# Mutating a nanobody against a Ruminococcus HPr protein

The surface covered by this nanobody consisted of two helical stretches and their adjoining loops, a mix of hydrophobic side chains, exposed backbone and a few charges. It belonged to an HPr family phosphocarrier protein from Ruminococcus.

Target sequence: MKSAFIRLSTIKEVQDFIKIVSGLDFEVDLKQGRYRVPATSLMGIFALDLGELIKLEFDAEKSGVVTHFFAPFIVEESK

Starting nanobody: QVQLQESGGGLVQAGGSLRLSCAASGSTLGIFFMGWYRQAPGKEREQVAGIILDVITDYADSVKGRFTISRDNDTVYLQMNSLKPEDTAVYYCAAYAVVDDSLRGLYRYWGQGTQVTVSS

Predicted complex (target, then binder):
Amino acid sequence: MKSAFIRLSTIKEVQDFIKIVSGLDFEVDLKQGRYRVPATSLMGIFALDLGELIKLEFDAEKSGVVTHFFAPFIVEESK
Amino acid sequence: QVQLQESGGGLVQAGGSLRLSCAASGSTLGIFFMGWYRQAPGKEREQVAGIILDVITDYADSVKGRFTISRDNDTVYLQMNSLKPEDTAVYYCAAYAVVDDSLRGLYRYWGQGTQVTVSS
């Protein structure tokens, strides 16, 4: 299991994020504090504290695909 | 400021249909999400259906195939078909809005609710 930190600061970014997730044939989860939601759950995404760091979690075998498609959203942990 | 007004609730026999409406008024330009939640007595409020910019929809598993959400301007609709007694609840409209497309300024608005009662 691997993770990356992301930030979704605008509605455009959320729209782009959802579009990418909808095209995946594997699961990706979002984690923030005690909340863990599937990245496919629109209503789950909006339950998070958007604009703040979110942890994207995925199987390690998918790291190349994830870093490629989600690169626009990936941030450093301290950001 | 956004005000939400629900309508279309009522009493219906199991297997029947209802169409809920929710009209948003006030400072509506920033609304990007509208949706429906419901709460039965003694239970927690649960998500039912949501729509982003009238394009992306999401449904609770318990209502998939039976309920359809749609949006026309600042009005959102919930078409509820094949109703079951377990769908009995107060249905709340919700709208989420932003200023300047920034999610750091996200506002969540709720309607007062409309009762849906499904008799067996």

All structures and outcomes here came from computational prediction, and none was checked by experiment. Numbering is sequential along each chain and follows no antibody scheme.

At the start, the nanobody's Phe32, Phe33, Ile52 and Tyr96 surrounded target Phe46, while CDR3 ran along target Ser9 to Ile11. Each variant was made from the current lead, meaning the best design so far, and compared with it.

## Variant 1: p.Gly50Asp + p.Asp58Leu

In CDR2, Gly50 only grazed target Leu42 and Met43, while Asp58 lay against both and hydrogen-bonded to their backbone. The variant ranked worse and was dropped. It could not be placed reliably on the target. Leucine's side chain cannot form those hydrogen bonds, and aspartate at 50 may have crowded a hydrophobic patch, so either mutation could have hurt.

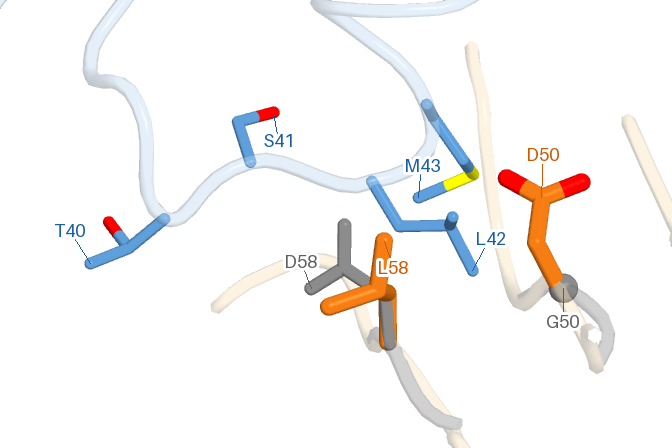
Mutations p.Gly50Asp + p.Asp58Leu are overlaid on the earlier pose, with old side chains gray, new ones orange and target Thr40 to Met43 blue. Throughout, dashed lines are the polar contacts of just the one model drawn; the text goes by what most predictions agree on, which may be fewer bonds.

## Variant 2: p.Leu53Phe

Leu53 in CDR2 made marginal contact with target Ile11 and Gln15. With phenylalanine, predicted affinity increased, and this became the current lead. The ring rested on both residues, probably filling space that leucine left open. Elsewhere, the nanobody's Asp101 gained a main-chain hydrogen bond with target Ile11, and its Arg108 bonded to the backbone of target Leu48.

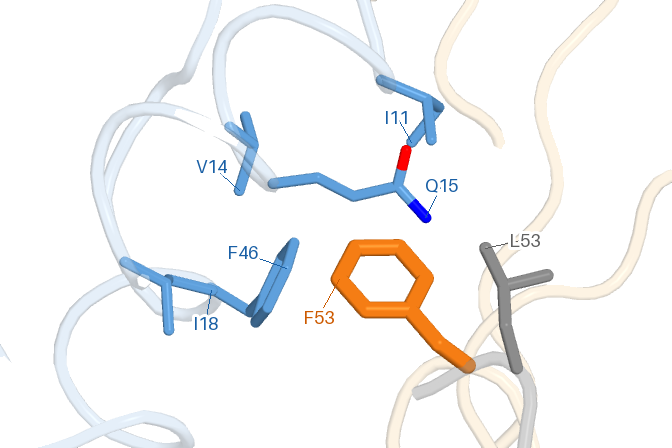
Mutation p.Leu53Phe is shown with target Ile11, Val14, Gln15, Ile18 and Phe46.

## Variant 3: p.Phe53Tyr + p.Tyr59Leu + p.Asp101Asn

In CDR2, Phe53 contacted target Ile11 and Gln15, and Tyr59 brushed target Met43. Asp101 in CDR3 lay against target Ile11, their backbones hydrogen-bonded. The combination was a poorer predicted binder and was set aside. No dependable binding geometry emerged. A hydroxyl near hydrophobic side chains may have been costly, but the three effects could not be separated.

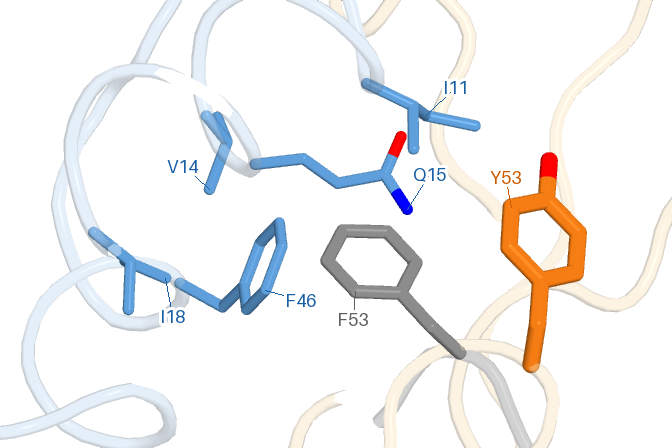
Mutation p.Phe53Tyr appears beside target Ile11, Val14 and Gln15.

## Variant 4: p.Ser102Gln + p.Leu106Gln

Both sites were in CDR3, where Ser102 just reached target Ser9 and Leu106 had no consistent partner. The pair ranked better and was carried forward. Gln102 only skimmed target Ser9 and Thr10, and Gln106 made no lasting contact, so neither directly explained the gain. The nanobody may have settled differently: its Glu44 formed a salt bridge with target Arg34, and its Asp101 and Arg108 added hydrogen bonds to the target backbone at Ile11 and Ala47, respectively.

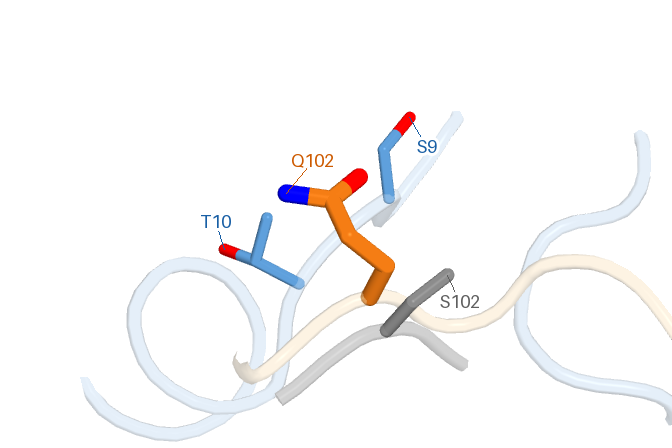
Mutation p.Ser102Gln is drawn with target Ser9 and Thr10.

## Variant 5: p.Phe33Tyr + p.Asp101Gln + p.Gly105Asn

Phe33 in CDR1 leaned on target Phe46. In CDR3, Asp101 bonded to the backbone of target Ile11 and Lys12, while Gly105 had no regular contact. Predicted affinity decreased sharply, and the current lead stayed. The modelled complex was too uncertain to reveal which mutation was responsible.

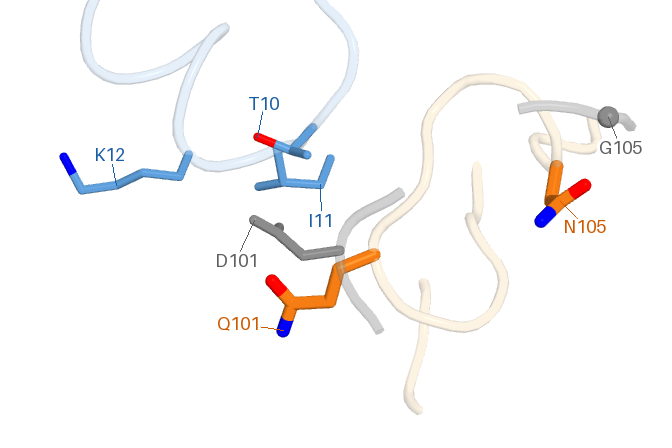
Mutations p.Asp101Gln + p.Gly105Asn are shown with target Thr10, Ile11 and Lys12.

## Variant 6: p.Phe53Thr + p.Gln102His + p.Leu103Arg

Phe53 touched target Ile11, Gln15 and Phe46, and Gln102 skimmed target Ser9 and Thr10. Leu103 in CDR3 nestled among target Ser9, Thr10, Ile11 and Leu50, sharing a backbone hydrogen bond with that serine. This variant ranked far worse and was discarded. It had no trustworthy placement. Losing the ring and putting a charge into a partly hydrophobic site were both plausible causes.

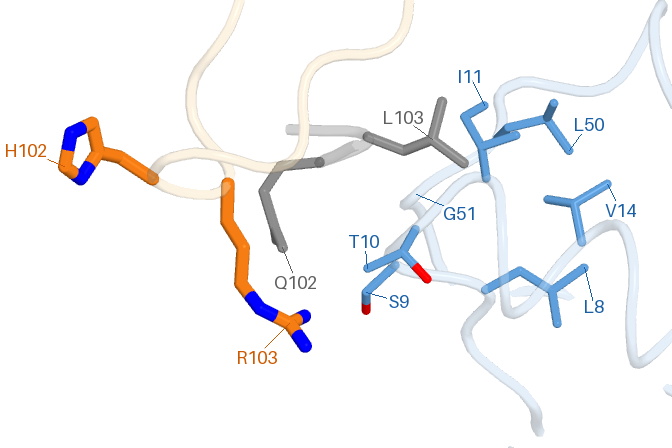
Mutations p.Gln102His + p.Leu103Arg are overlaid on the earlier pose with target Leu8 to Ile11, Val14, Leu50 and Gly51.

## Variant 7: p.Phe53Leu

This mutation restored the original leucine where Phe53 met target Ile11, Gln15 and Phe46. It was computed to be unfavorable, so phenylalanine remained. Leu53 held no stable contact, and the nanobody's Asp101 lost its hold on target Ile11, although new contacts formed with target Met43 and Leu48. Together with variant 2, this suggested that the site needed the ring's reach.

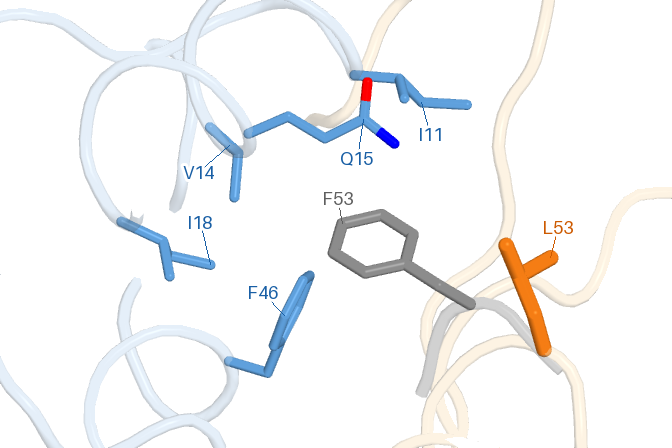
Mutation p.Phe53Leu appears with target Ile11, Gln15 and Phe46.

## Variant 8: p.Phe32Ile + p.Phe33Tyr + p.Gly105Asn

In CDR1, Phe32 contacted target Ile11 and Phe46, and Phe33 also met the latter. Gly105 in CDR3 had no regular partner. The result was a far better predicted binder and became the current lead.

Ile32 kept contact with target Phe46, and Tyr33 spanned target Met43 and Phe46, while Asn105 remained unengaged. The nanobody's Phe53 traded target Phe46 for Val14, and its Tyr96 gained contact with target Leu50 and a hydrogen bond to that residue's backbone.

Two of these mutations had also appeared in variant 5, so the contrast lay in adding Ile32, keeping Asp101, or both. A smaller residue at 32 may have let neighboring rings settle more closely.

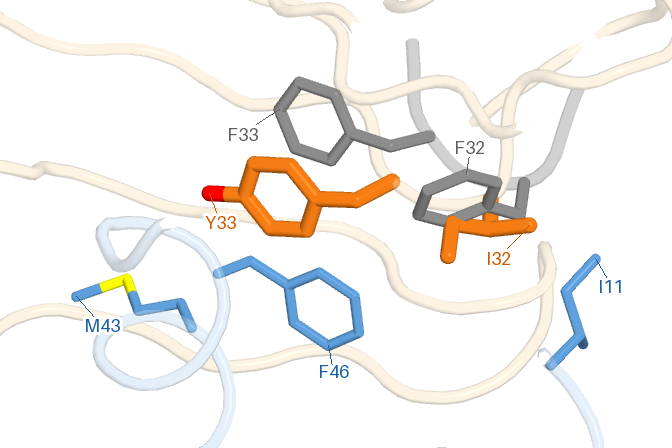
Mutations p.Phe32Ile + p.Phe33Tyr are drawn with target Ile11, Met43 and Phe46.

## Variant 9: p.Ile56Asn

Ile56 in CDR2 lightly touched target Ile18 and Leu42. Asparagine was computed to be strongly unfavorable and was not kept. It grazed only target Leu42, and the nanobody's Asp101 lost its hydrogen bond to target Ile11. A polar amide probably suited this hydrophobic edge poorly, though the penalty was large for such light contacts.

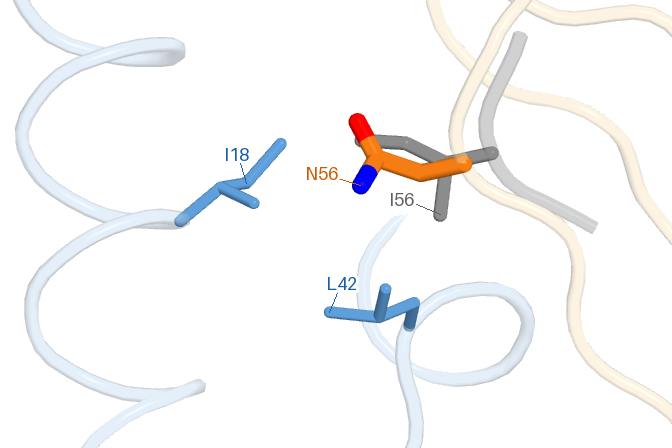
Mutation p.Ile56Asn is shown beside target Ile18 and Leu42.

## Variant 10: p.Phe53Met

Phe53 now sat against target Ile11, Val14 and Gln15. The methionine variant ranked far worse, leaving the current lead in place. Met53 retained target Ile11 and Gln15 but missed Val14, and the nanobody's Tyr33 lost target Met43. A flexible chain likely covered this helix face less well than a flat ring.

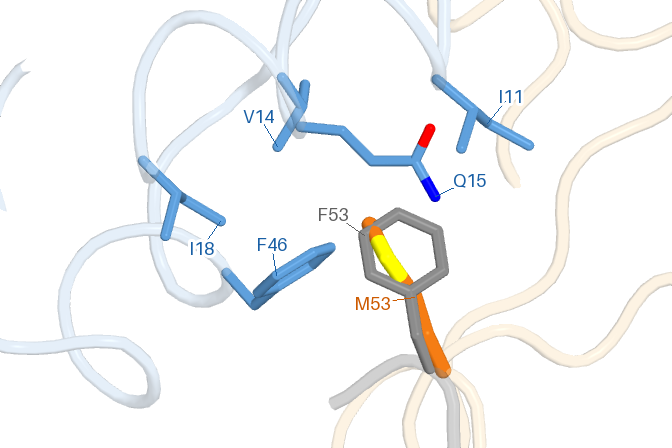
Mutation p.Phe53Met appears with target Ile11, Val14 and Gln15.

## Variant 11: p.Ile56Asn + p.Asp101Gln

Ile56 bordered target Ile18 and Leu42, while Asp101 touched target Ile11 and bonded to its backbone. Predicted affinity decreased greatly, and neither mutation was retained. Asn56 just reached target Leu42. Gln101 made a main-chain hydrogen bond with target Ile11 but no longer rested against it. Since p.Ile56Asn alone had been very costly, glutamine's share was unclear.

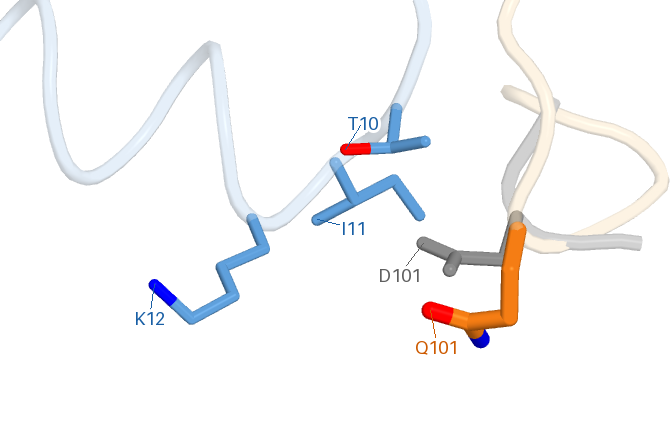
Mutation p.Asp101Gln is drawn with target Thr10, Ile11 and Lys12.

## Variant 12: p.Val55Gly + p.Tyr96Leu + p.Asp101Gln

Val55 in CDR2 had no persistent contact. In CDR3, Tyr96 lay against target Phe46 and Leu50 and bonded to the latter's backbone, while Asp101 held target Ile11. This was a poorer predicted binder and was dropped. Leu96 only brushed the tyrosine's former partners, Gln101 touched target Ile11 without a hydrogen bond, and Gly55 stayed unengaged. The missing hydrogen bonds and looser packing may both have contributed.

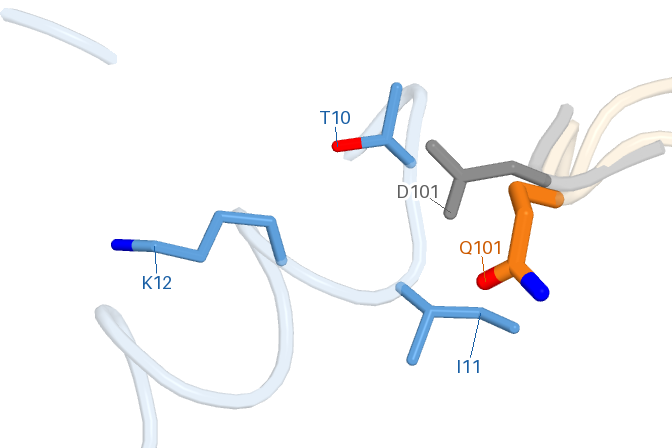
Mutation p.Asp101Gln is shown near target Thr10 to Lys12.

## Variant 13: p.Val55Gly + p.Asp101Gln

Here Tyr96 stayed, while the unengaged Val55 and Asp101, the partner of target Ile11, were replaced. The pair ranked far worse and was rejected. Gly55 found no partner, and Gln101 still touched target Ile11, with a bond between their backbones, so local contacts explained little. However, the nanobody's Tyr33, Phe53 and Leu103 lost target Met43, Val14 and Gly51, respectively, suggesting a wider shift of the loops.

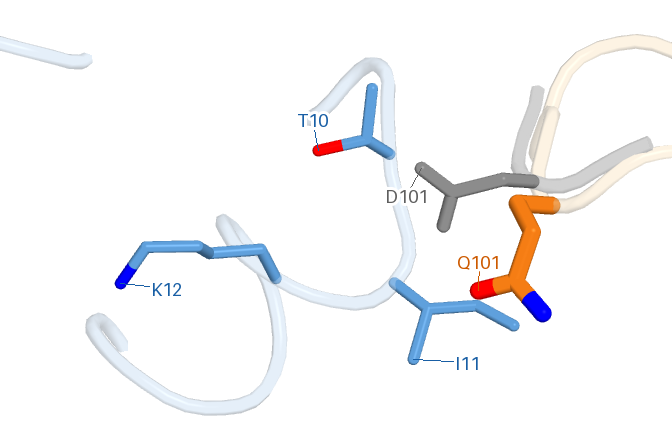
Target Thr10, Ile11 and Lys12 appear alongside mutation p.Asp101Gln.

## Variant 14: p.Asp100Ser + p.Asp101Gln

Of these adjacent CDR3 aspartates, only Asp101 consistently engaged the target, at Ile11. Replacing both was computed to be highly unfavorable, and the current lead stood. Ser100 made no stable contact, and Gln101 merely skimmed target Ser9 and Thr10. Every variant containing Gln101 had ranked below its parent, which suggested a preference for the shorter, charged aspartate, although that mutation was never made alone.

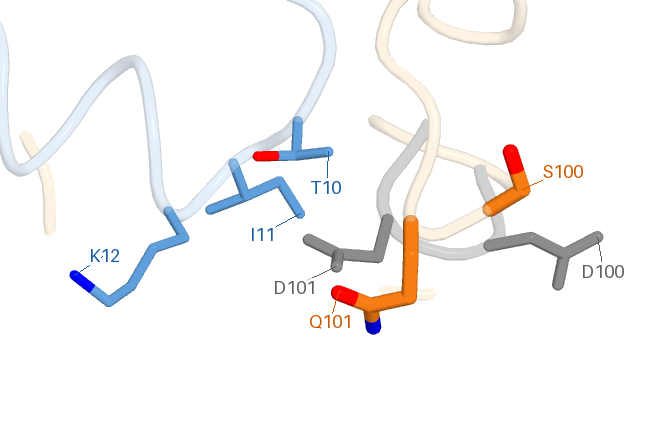
Mutations p.Asp100Ser + p.Asp101Gln are drawn with target Thr10 to Lys12.

## Variant 15: p.Tyr96Leu

This single mutation replaced the ring that contacted target Phe46 and Leu50 and bonded to the latter's backbone. Predicted affinity decreased steeply, so tyrosine stayed. Leu96 kept only target Phe46, which the nanobody's Ile32 and Ile52 both lost. Tyrosine's length and hydroxyl probably let it bridge the target's helix and loop in a way leucine could not.

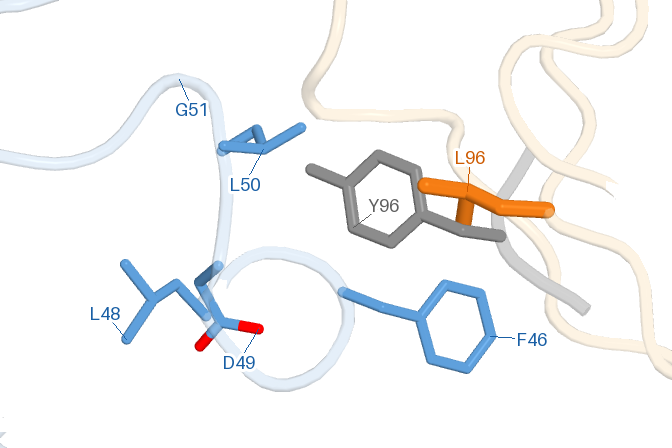
Mutation p.Tyr96Leu is shown with target Phe46 and Leu48 to Gly51.

## Variant 16: p.Gly30Ile + p.Ile56Asn + p.Tyr96Leu

Gly30 in CDR1 had no regular partner, Ile56 grazed target Ile18 and Leu42, and Tyr96 bridged target Phe46 and Leu50. The variant was a much poorer predicted binder and was not adopted. Ile30 stayed unengaged, Asn56 brushed target Leu42, and Leu96 retained only target Phe46. The mutations at 56 and 96, each costly alone, probably accounted for the loss.

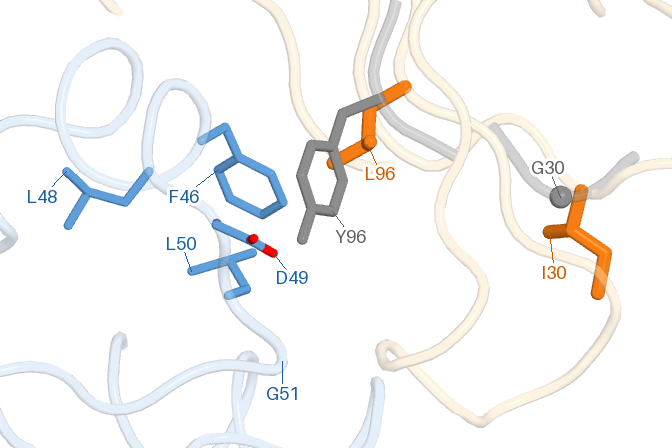
Mutations p.Gly30Ile + p.Tyr96Leu appear with target Phe46 and Leu48 to Gly51.

## The resulting nanobody

The best design was variant 8, carrying p.Phe32Ile + p.Phe33Tyr + p.Leu53Phe + p.Ser102Gln + p.Gly105Asn + p.Leu106Gln. It ranked far better than the start, and its interface was predicted with moderate confidence.

Final sequence: QVQLQESGGGLVQAGGSLRLSCAASGSTLGIIYMGWYRQAPGKEREQVAGIIFDVITDYADSVKGRFTISRDNDTVYLQMNSLKPEDTAVYYCAAYAVVDDQLRNQYRYWGQGTQVTVSS

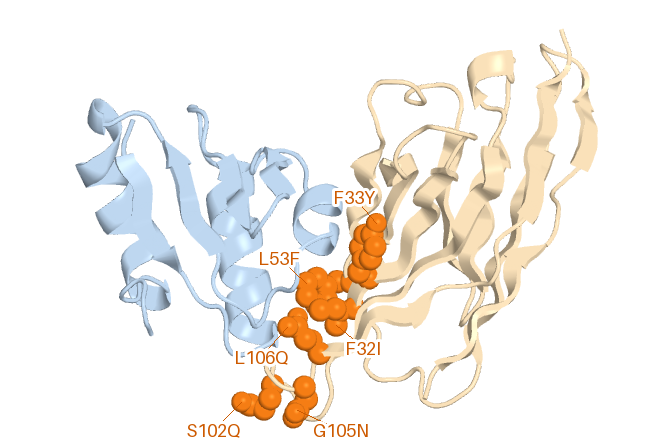
The whole complex shows the target in pale blue and the nanobody in pale orange, with side chains that differ from the start as orange spheres.

## What this target wanted from a binder

The predictions favored hydrophobic cover over the target's helices. The clearest preferences in the nanobody came from single mutations: phenylalanine over leucine or methionine at 53, against target Ile11, Val14 and Gln15; tyrosine over leucine at 96, across target Phe46 and Leu50; and isoleucine over asparagine at 56. The nanobody's Ile32 and Tyr33 joined Ile52 around target Phe46, but were supported only as part of a combination.

The favored design also made hydrogen bonds to exposed target backbone. Its Gln47 and Asp58 bonded to target Met43, Asp101 to target Ile11, and Leu103 to target Ser9, with the leucine side chain reaching target Val14 and Leu50. Gln106, initially unengaged, bonded to target Leu50 and Gly51. Arg108 bonded to target Phe46 and Leu48 and formed a salt bridge with target Asp49.

The predictions argued against removing the rings at nanobody positions 53 and 96 or putting a polar amide at 56. With less certainty, because other mutations came along, they also disfavored replacing its Asp58, Asp101 or Leu103.